Client: The target is an antibiotic biosynthesis monooxygenase from Ktedonobacterales.

Target sequence: MIIVVFKHRPRAGVNLQEYDQFIKDLYLLGKQIPGFLSVSEYSAENGDRVAIEHFATMQALEQWRAFPEHIRMIQLGWERFYGSYTAQVCTTVSSVSWSVDSPVVKEEKG

Starting minibinder: GFLYYPSEEGAELITVDEFTEALKEAEEIKNLDENAFEIRTKEGKRYLLFWTEKHEFMIKELN

Backbone model:
């Protein structure tokens, strides 16, 4: 399991509805990659955003990185949308999940 | 970690269209980092494709 923590901040003065659409389109594109499992987007009160991306394998992430349409989106982000960003590629050491709405949780390693 | 920025010595500036086309047509792609790819063409030539801190797309012949 590969996790990418993508922290990003909109460029000052950008239209936030267009920014949100840009991020939505980016991850609609990412879902075309076999082994791109999920993405969750979070917003902080200060305007910072975090995307948590899950990939089944490093090869899936590498396919996403080499995807021509993704590279075009990266350039568009540089030109119009990002104020700043960082990306950290991580591996899962361990995990646990629990939900009040799911009384039985399957405890399985990746 | 940090992005690895390859030496620009011997590299040529290219467009994003040329960069992505080279990736599309490559016989083999090895992803070196978020910003860098080693490719082999169908003709057997090897190149380094990367972008810089200034967001410039570059190509460099390897051998």
């Amino acid at each position: 399991m590969i996790i990418v923590v993508f922290k990003h901040r909109p460029r000052a003065g950008v239209n936030l509805q267009e920014y949100d659409q840009f991020i939505k389109d980016l991850y609609l594109l990412g879902k075309q990659i076999p082994g791109f499992l999920s993405v969750s987007e979070y917003s902080a009160e200060n305007g910072d955003r975090v995307a948590i991306e899950h990939f089944a394998t490093m090869q899936a992430l590498e396919q996403w990185r080499a995807f021509p349409e993704h590279i075009r989106m990266i350039q568009l982000g540089w030109e119009r949308f990002y104020g700043s960003y960082t990306a950290q590629v991580c591996t899962t050491v361990s995990s646990v999940s629990w939900s009040v709405d799911s009384p039985v949780v399957k405890e399985e390693k990746g | 970690g940090f992005l690895y920025y390859p030496s620009e010595e011997g590299a040529e500036l290219i467009t994003v269209d040329e960069f992505t086309e080279a990736l599309k047509e490559a016989e083999e792609i090895k992803n070196l980092d978020e910003n860098a790819f080693e490719i082999r063409t169908k003709e057997g030539k090897r190149y380094l494709l990367f972008w810089t801190e200034k967001h410039e797309f570059m190509i460099k012949e390897l051998n």

Consultant: Nothing here comes from an assay; every structure and every effect on binding is a model's prediction.

Client: For the first trial, I'd welcome your opinion on whether p.Leu23Lys + p.His55Ala pushes the binder's predicted affinity up or down.

Consultant: Down, by a large margin. The binder's Leu23, in its first helix, grazes the target's Ala66 and Ile71, while His55, in its fourth strand, rests against the target's Trp78. The variant cannot be placed reliably on the target. A charge beside nonpolar residues and the loss of a ring could each be costly, but this trial cannot separate them.

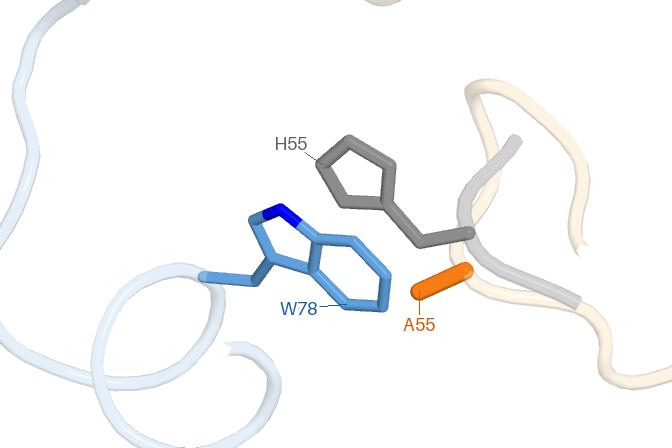
The p.His55Ala replacement beside target Trp78, overlaid on the parent's pose, with the old side chain gray, the new one orange and target residues blue. These views use one predicted model apiece and draw its polar contacts as dashes; the text goes by what most predictions agree on, which may be fewer bonds.

Client: Does p.His55Ile alone give better predicted affinity than the parent sequence, meaning the best design so far?

Consultant: No, far poorer affinity. Again no dependable binding arrangement emerges, and this time position 55 is the only change. Isoleucine is hydrophobic, but branched rather than flat. I infer that the target's Trp78 suits histidine's ring, or its polarity, which neither isoleucine nor alanine supplies.

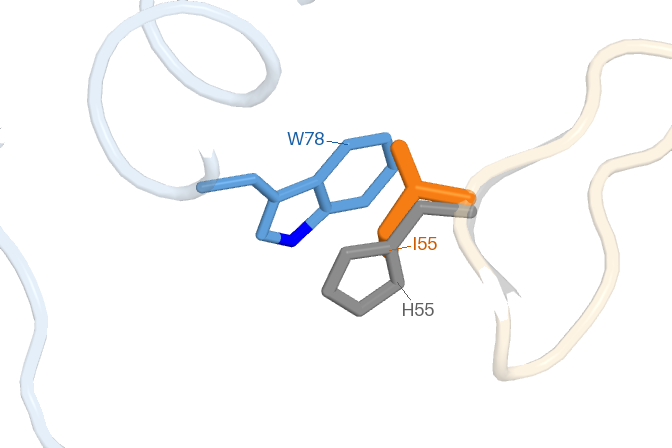
The p.His55Ile replacement beside target Trp78, overlaid on the parent's pose.

Client: Could you tell me whether the p.Asp17His + p.Phe57Tyr variant is expected to lose or gain affinity?

Consultant: It is expected to lose a great deal. Asp17, in the binder's first helix, forms a salt bridge with the target's Arg72, whereas histidine finds no lasting partner. Phe57, in the fourth strand, lies against the target's Ile71, Gln75 and Trp78. Tyrosine adds a hydrogen bond to Gln75 but lets go of Ile71, and the binder's Trp51 parts from the target's Ile74. Poorer nonpolar packing may contribute, though either replacement could be responsible.

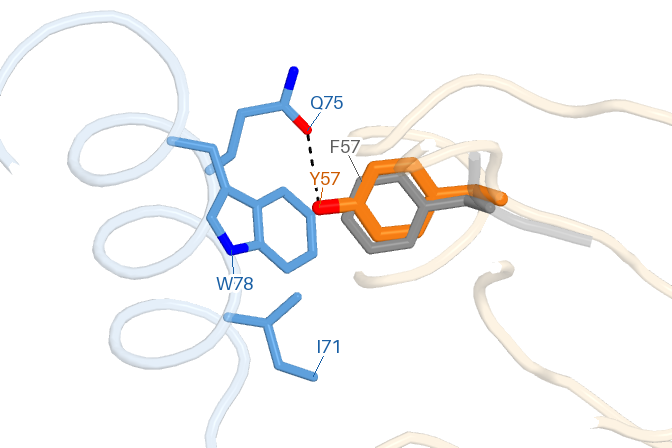
The p.Phe57Tyr replacement with target Ile71, Gln75 and Trp78.

Client: Is the modelled interaction with the target likely to be reinforced by p.Asp17Gln?

Consultant: No, likely left about as it is, so the parent sequence stays. Neutral glutamine gives up the salt bridge to the target's Arg72 and makes no steady contact in its place. That bridge therefore seems dispensable, which suggests that losing it is not enough to explain the previous trial.

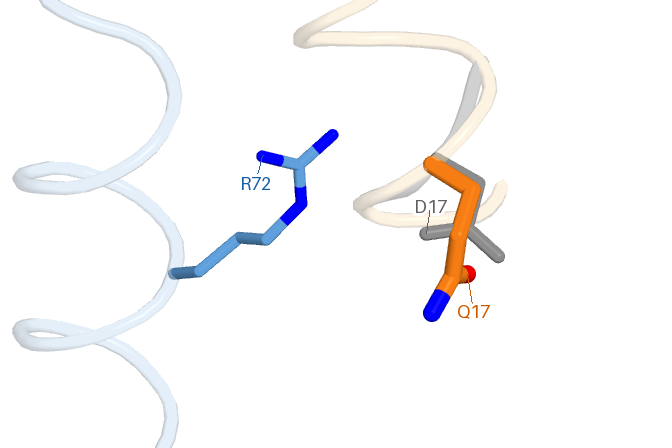
The p.Asp17Gln replacement near target Arg72.

Client: Is complex formation predicted to be favoured or disfavoured by p.Phe19Tyr + p.Phe57Val?

Consultant: Strongly disfavoured. Both binder phenylalanines normally touch the target's Ile71, with Phe19 reaching from the first helix, and the variant has no trustworthy placement. Tyrosine brings a hydroxyl near a nonpolar surface, while valine may be too short to span Ile71, Gln75 and Trp78. Their shares of the loss are unknown.

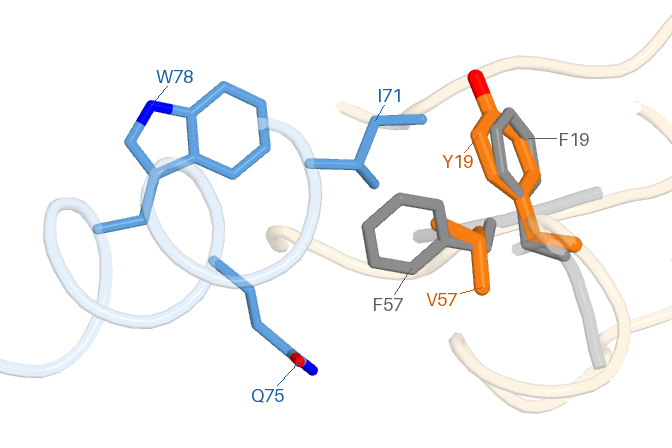
The p.Phe57Val and p.Phe19Tyr replacements with target Ile71, Gln75 and Trp78.

Client: In your opinion, does p.Trp51Ile push the computed affinity up or down?

Consultant: Down, plainly. Trp51, in the binder's third strand, covers the target's Ile74 and Trp78, but isoleucine reaches only Trp78. Further away, the binder's Asn31 stops packing against the target's Arg65. A broad aromatic side chain probably fills this part of the interface better than a compact aliphatic one.

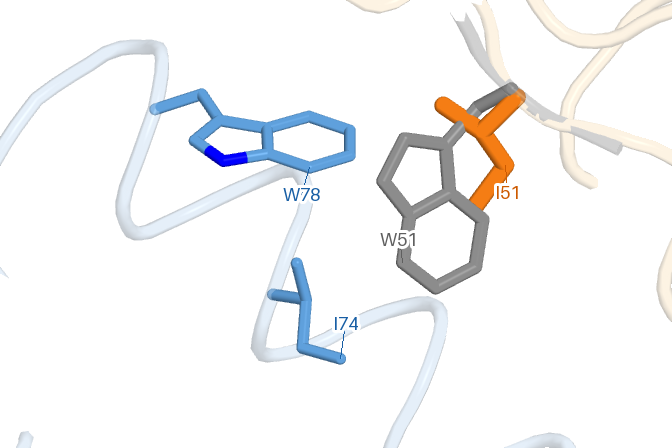
The p.Trp51Ile replacement with target Ile74 and Trp78.

Client: Does p.Asp17Trp + p.Phe37Tyr give better predicted affinity than the parent sequence has?

Consultant: No, much poorer affinity. Tryptophan leans on the target's Arg72 in place of the salt bridge. At position 37, in the binder's second strand, tyrosine keeps phenylalanine's contacts with the target's Arg65 and Ala66 and adds a hydrogen bond to the Arg65 backbone. These contacts do not explain the drop, and neither replacement can be singled out.

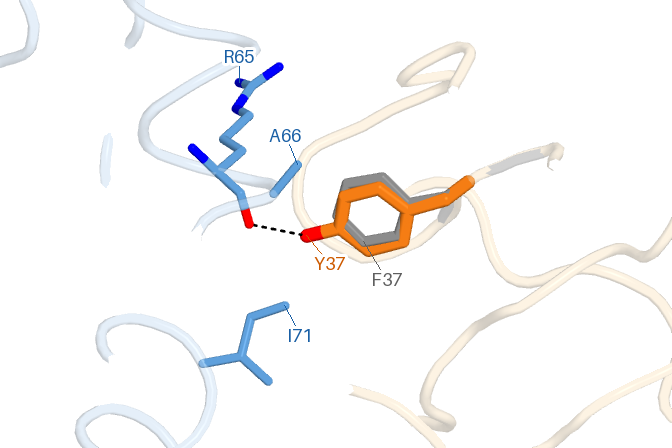
The p.Phe37Tyr replacement with target Arg65, Ala66 and Ile71.

Client: Does the p.Thr20Ala variant lose or gain affinity in the predictions?

Consultant: It gains predicted affinity and becomes the parent sequence. Thr20, in the binder's first helix, touches the target's Pro68 and Ile71 and hydrogen-bonds to Arg72. Alanine gives up that bond and sits against Pro68 and Arg72. Meanwhile the binder's Val16 gains contact with Ile71, and Leu23 settles onto Ala66 and Ile71. My inference is that a small side chain lets the helix seat more snugly, which outweighs the hydrogen bond.

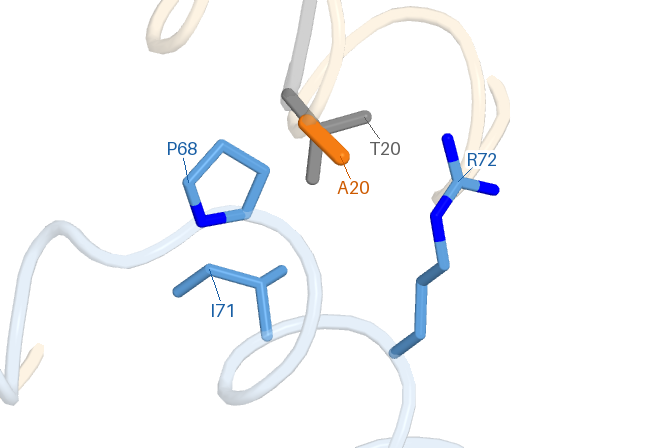
The p.Thr20Ala replacement with target Pro68, Ile71 and Arg72.

Client: Is the modelled interaction likely to be reinforced by p.Ala20Ile + p.Trp51Met?

Consultant: No, likely undermined severely. Isoleucine touches the target's Pro68, Ile71 and Arg72, but the contacts just gained by the binder's Val16 and Leu23 disappear. Methionine meets the same target residues that Trp51 does in this parent, Ile71, Ile74 and Trp78, though without a ring. Bulk at position 20 may prop the helix away, but methionine could share the blame.

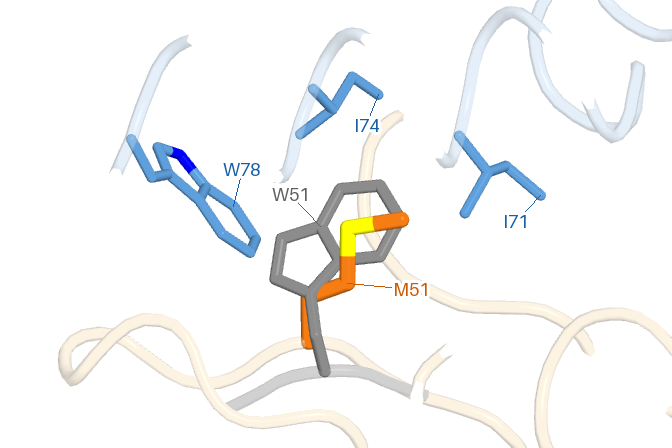
The p.Trp51Met replacement with target Ile71, Ile74 and Trp78.

Client: Is complex formation expected to be favoured or disfavoured by p.Asp17Glu?

Consultant: Neither; predicted formation is essentially unaffected, and the replacement is not carried forward. Glutamate preserves the salt bridge with the target's Arg72, and its longer chain also lies against that residue. Together with the glutamine result, this suggests that binder position 17 tolerates modest polar changes without rewarding them.

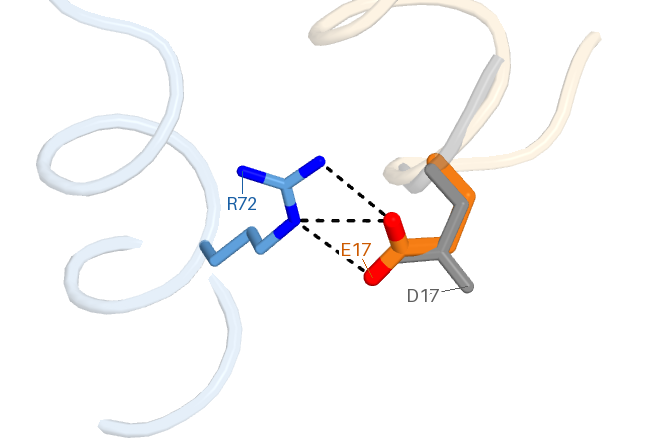
The p.Asp17Glu replacement with target Arg72.

Client: Would you say p.Val16Phe + p.Phe57Ile pushes the predicted affinity up or down?

Consultant: Down, sharply. Val16, in the binder's first helix, fits against the target's Ile71, Arg72 and Gln75, where phenylalanine may be too bulky. Isoleucine at 57 removes the ring that meets the target's Trp78. The model finds no convincing arrangement for this variant, so both explanations remain conjecture.

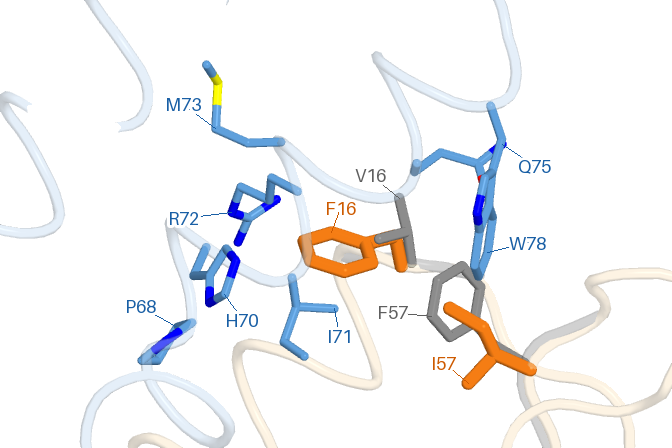
The p.Val16Phe and p.Phe57Ile replacements overlaid on the parent's pose, with target residues including Ile71, Arg72, Gln75 and Trp78.

Client: Does p.Lys24Arg + p.Phe57Trp give better computed affinity than the parent sequence has?

Consultant: Yes, better computed affinity, and both replacements enter the parent sequence. Lys24, in the binder's first helix, only brushes the target's Pro68. Arginine lies against it and forms a salt bridge with Glu69, although it also approaches the like-charged Arg72.

Tryptophan at 57 keeps the target's Ile71, Gln75 and Trp78, extends to Ile74, and hydrogen-bonds to Gln75. Unlike tyrosine, it makes that bond without surrendering Ile71. The binder's Ala20 also picks up Ile71. Both replacements look chemically helpful, but the credit cannot be divided.

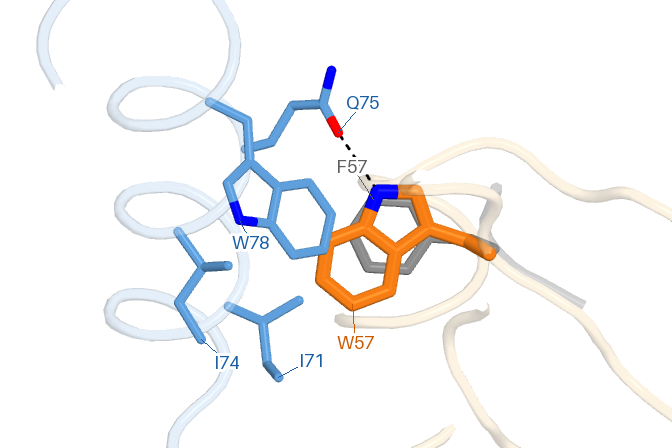
The p.Phe57Trp replacement with target Ile71, Ile74, Gln75 and Trp78.

Client: Could you tell me whether p.Asn31Met + p.Phe37Trp is predicted to lose or gain affinity relative to that parent?

Consultant: It is predicted to lose affinity. Asn31, in the binder's first strand, touches the target's Glu62 and hydrogen-bonds to Arg65; methionine touches both but loses the bond. Tryptophan at 37 keeps Arg65 and trades the target's Ala66 for Ile71. The missing bond or the larger ring's altered fit could account for the decline.

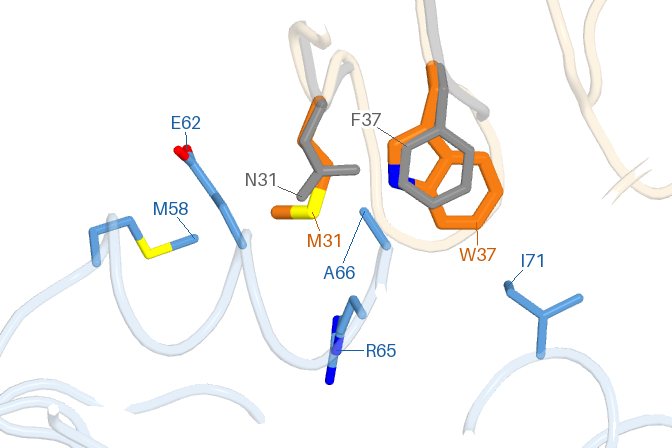
The p.Phe37Trp and p.Asn31Met replacements with target Met58, Glu62, Arg65, Ala66 and Ile71.

Client: Is the modelled interaction likely to be reinforced by p.Glu21Gln + p.Phe37Met?

Consultant: No, likely undermined badly. Glu21, in the binder's first helix, has a salt bridge to the target's Arg72 that neutral glutamine cannot form. Methionine substitutes a flexible chain for the ring lying on the target's Arg65 and Ala66. The variant's placement is too uncertain to read contacts from, and either change might be the cause.

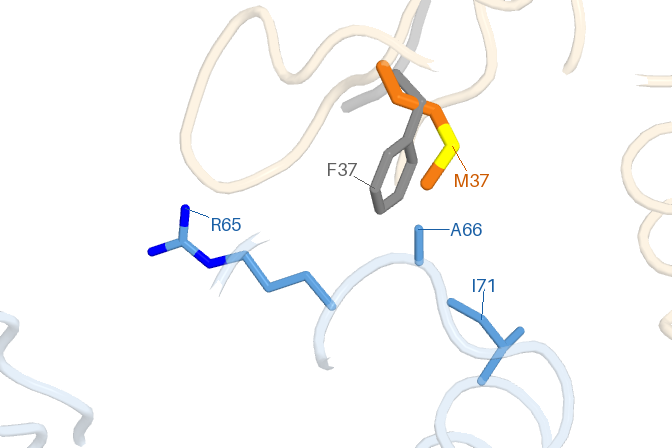
The p.Phe37Met replacement overlaid on the parent's pose, with target Arg65, Ala66 and Ile71.

Client: Is complex formation predicted to be favoured or disfavoured by p.Arg24Glu + p.Trp51Leu?

Consultant: Heavily disfavoured. Glutamate still touches the target's Pro68, but the salt bridge to Glu69 goes, as does the positive charge crowding Arg72. Leucine retains contact with the target's Trp78, yet the binder's Trp57 stops packing against Gln75. The charge reversal may hurt, and the loss also fits the earlier ones without a ring at 51, so the cause stays open.

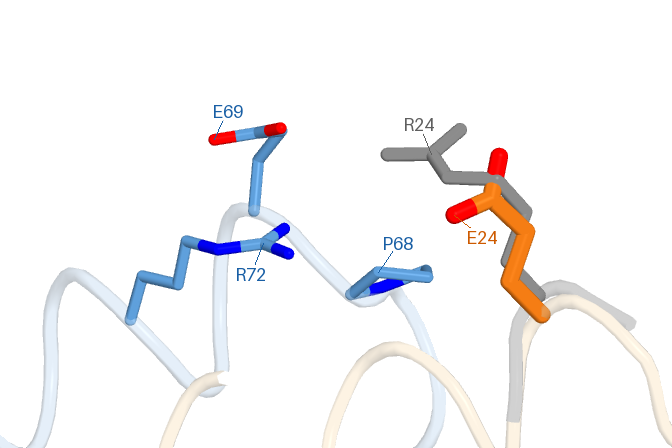
The p.Arg24Glu replacement with target Pro68, Glu69 and Arg72.

Client: What is your view on whether p.Ala20Thr pushes the expected affinity up or down?

Consultant: Down, clearly. Threonine recovers its hydrogen bond to the target's Arg72, and the binder's Asn31 gains packing against Arg65. However, the binder's Val16 loses the target's Ile71, and Leu23 loses Ala66 and Ile71. The same contacts vanish in the variant with isoleucine at 20, supporting the inference that a branched side chain here hinders its neighbours.

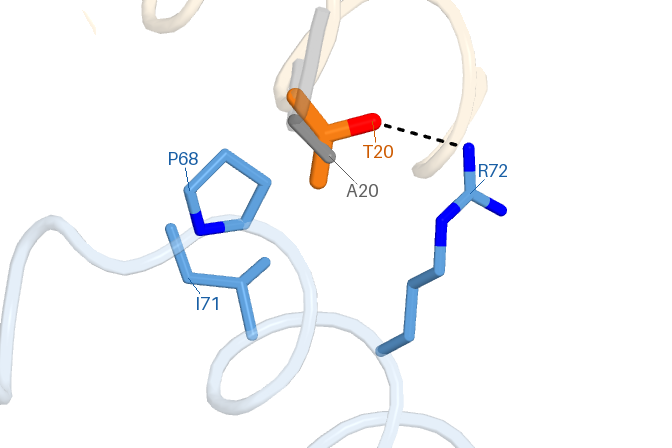
The p.Ala20Thr replacement with target Pro68, Ile71 and Arg72.

Client: Which design comes out best overall?

Consultant: The one carrying p.Thr20Ala + p.Lys24Arg + p.Phe57Trp. It is predicted to bind better than the starting design, and its interface is modelled with confidence.

Its sequence: GFLYYPSEEGAELITVDEFAEALREAEEIKNLDENAFEIRTKEGKRYLLFWTEKHEWMIKELN

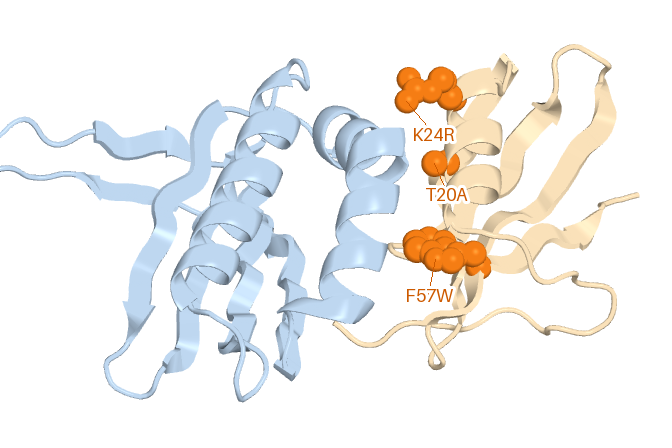
The whole final complex, with the target pale blue, the binder pale orange and the side chains that differ from the start as orange spheres.

Client: What does this target want from a binder?

Consultant: The predictions favour close cover of its helical surface from Glu62 to Trp78. In the binder's first helix, that means a small alanine at 20, with nonpolar Val16, Phe19 and Leu23 around the target's Ile71. On the strands, they favour rings: His55 and Trp51 against the target's Trp78, and Trp57 spanning Ile71, Ile74, Gln75 and Trp78.

The best design also sets Arg24 against the target's Glu69, Glu21 against Arg72, Asn31 against Arg65, and Phe37 over Arg65 and Ala66. Evidence for these, as for positions 16, 19, 23 and 57, comes only from paired replacements. Binder position 17 accepts aspartate, glutamate or glutamine about equally.

The predictions argue against branched bulk at 20 and aliphatic substitutes at 51 or 55, and more tentatively against them at 37 or 57. They also caution against gaining a hydrogen bond at the expense of nonpolar contact with the target's Ile71.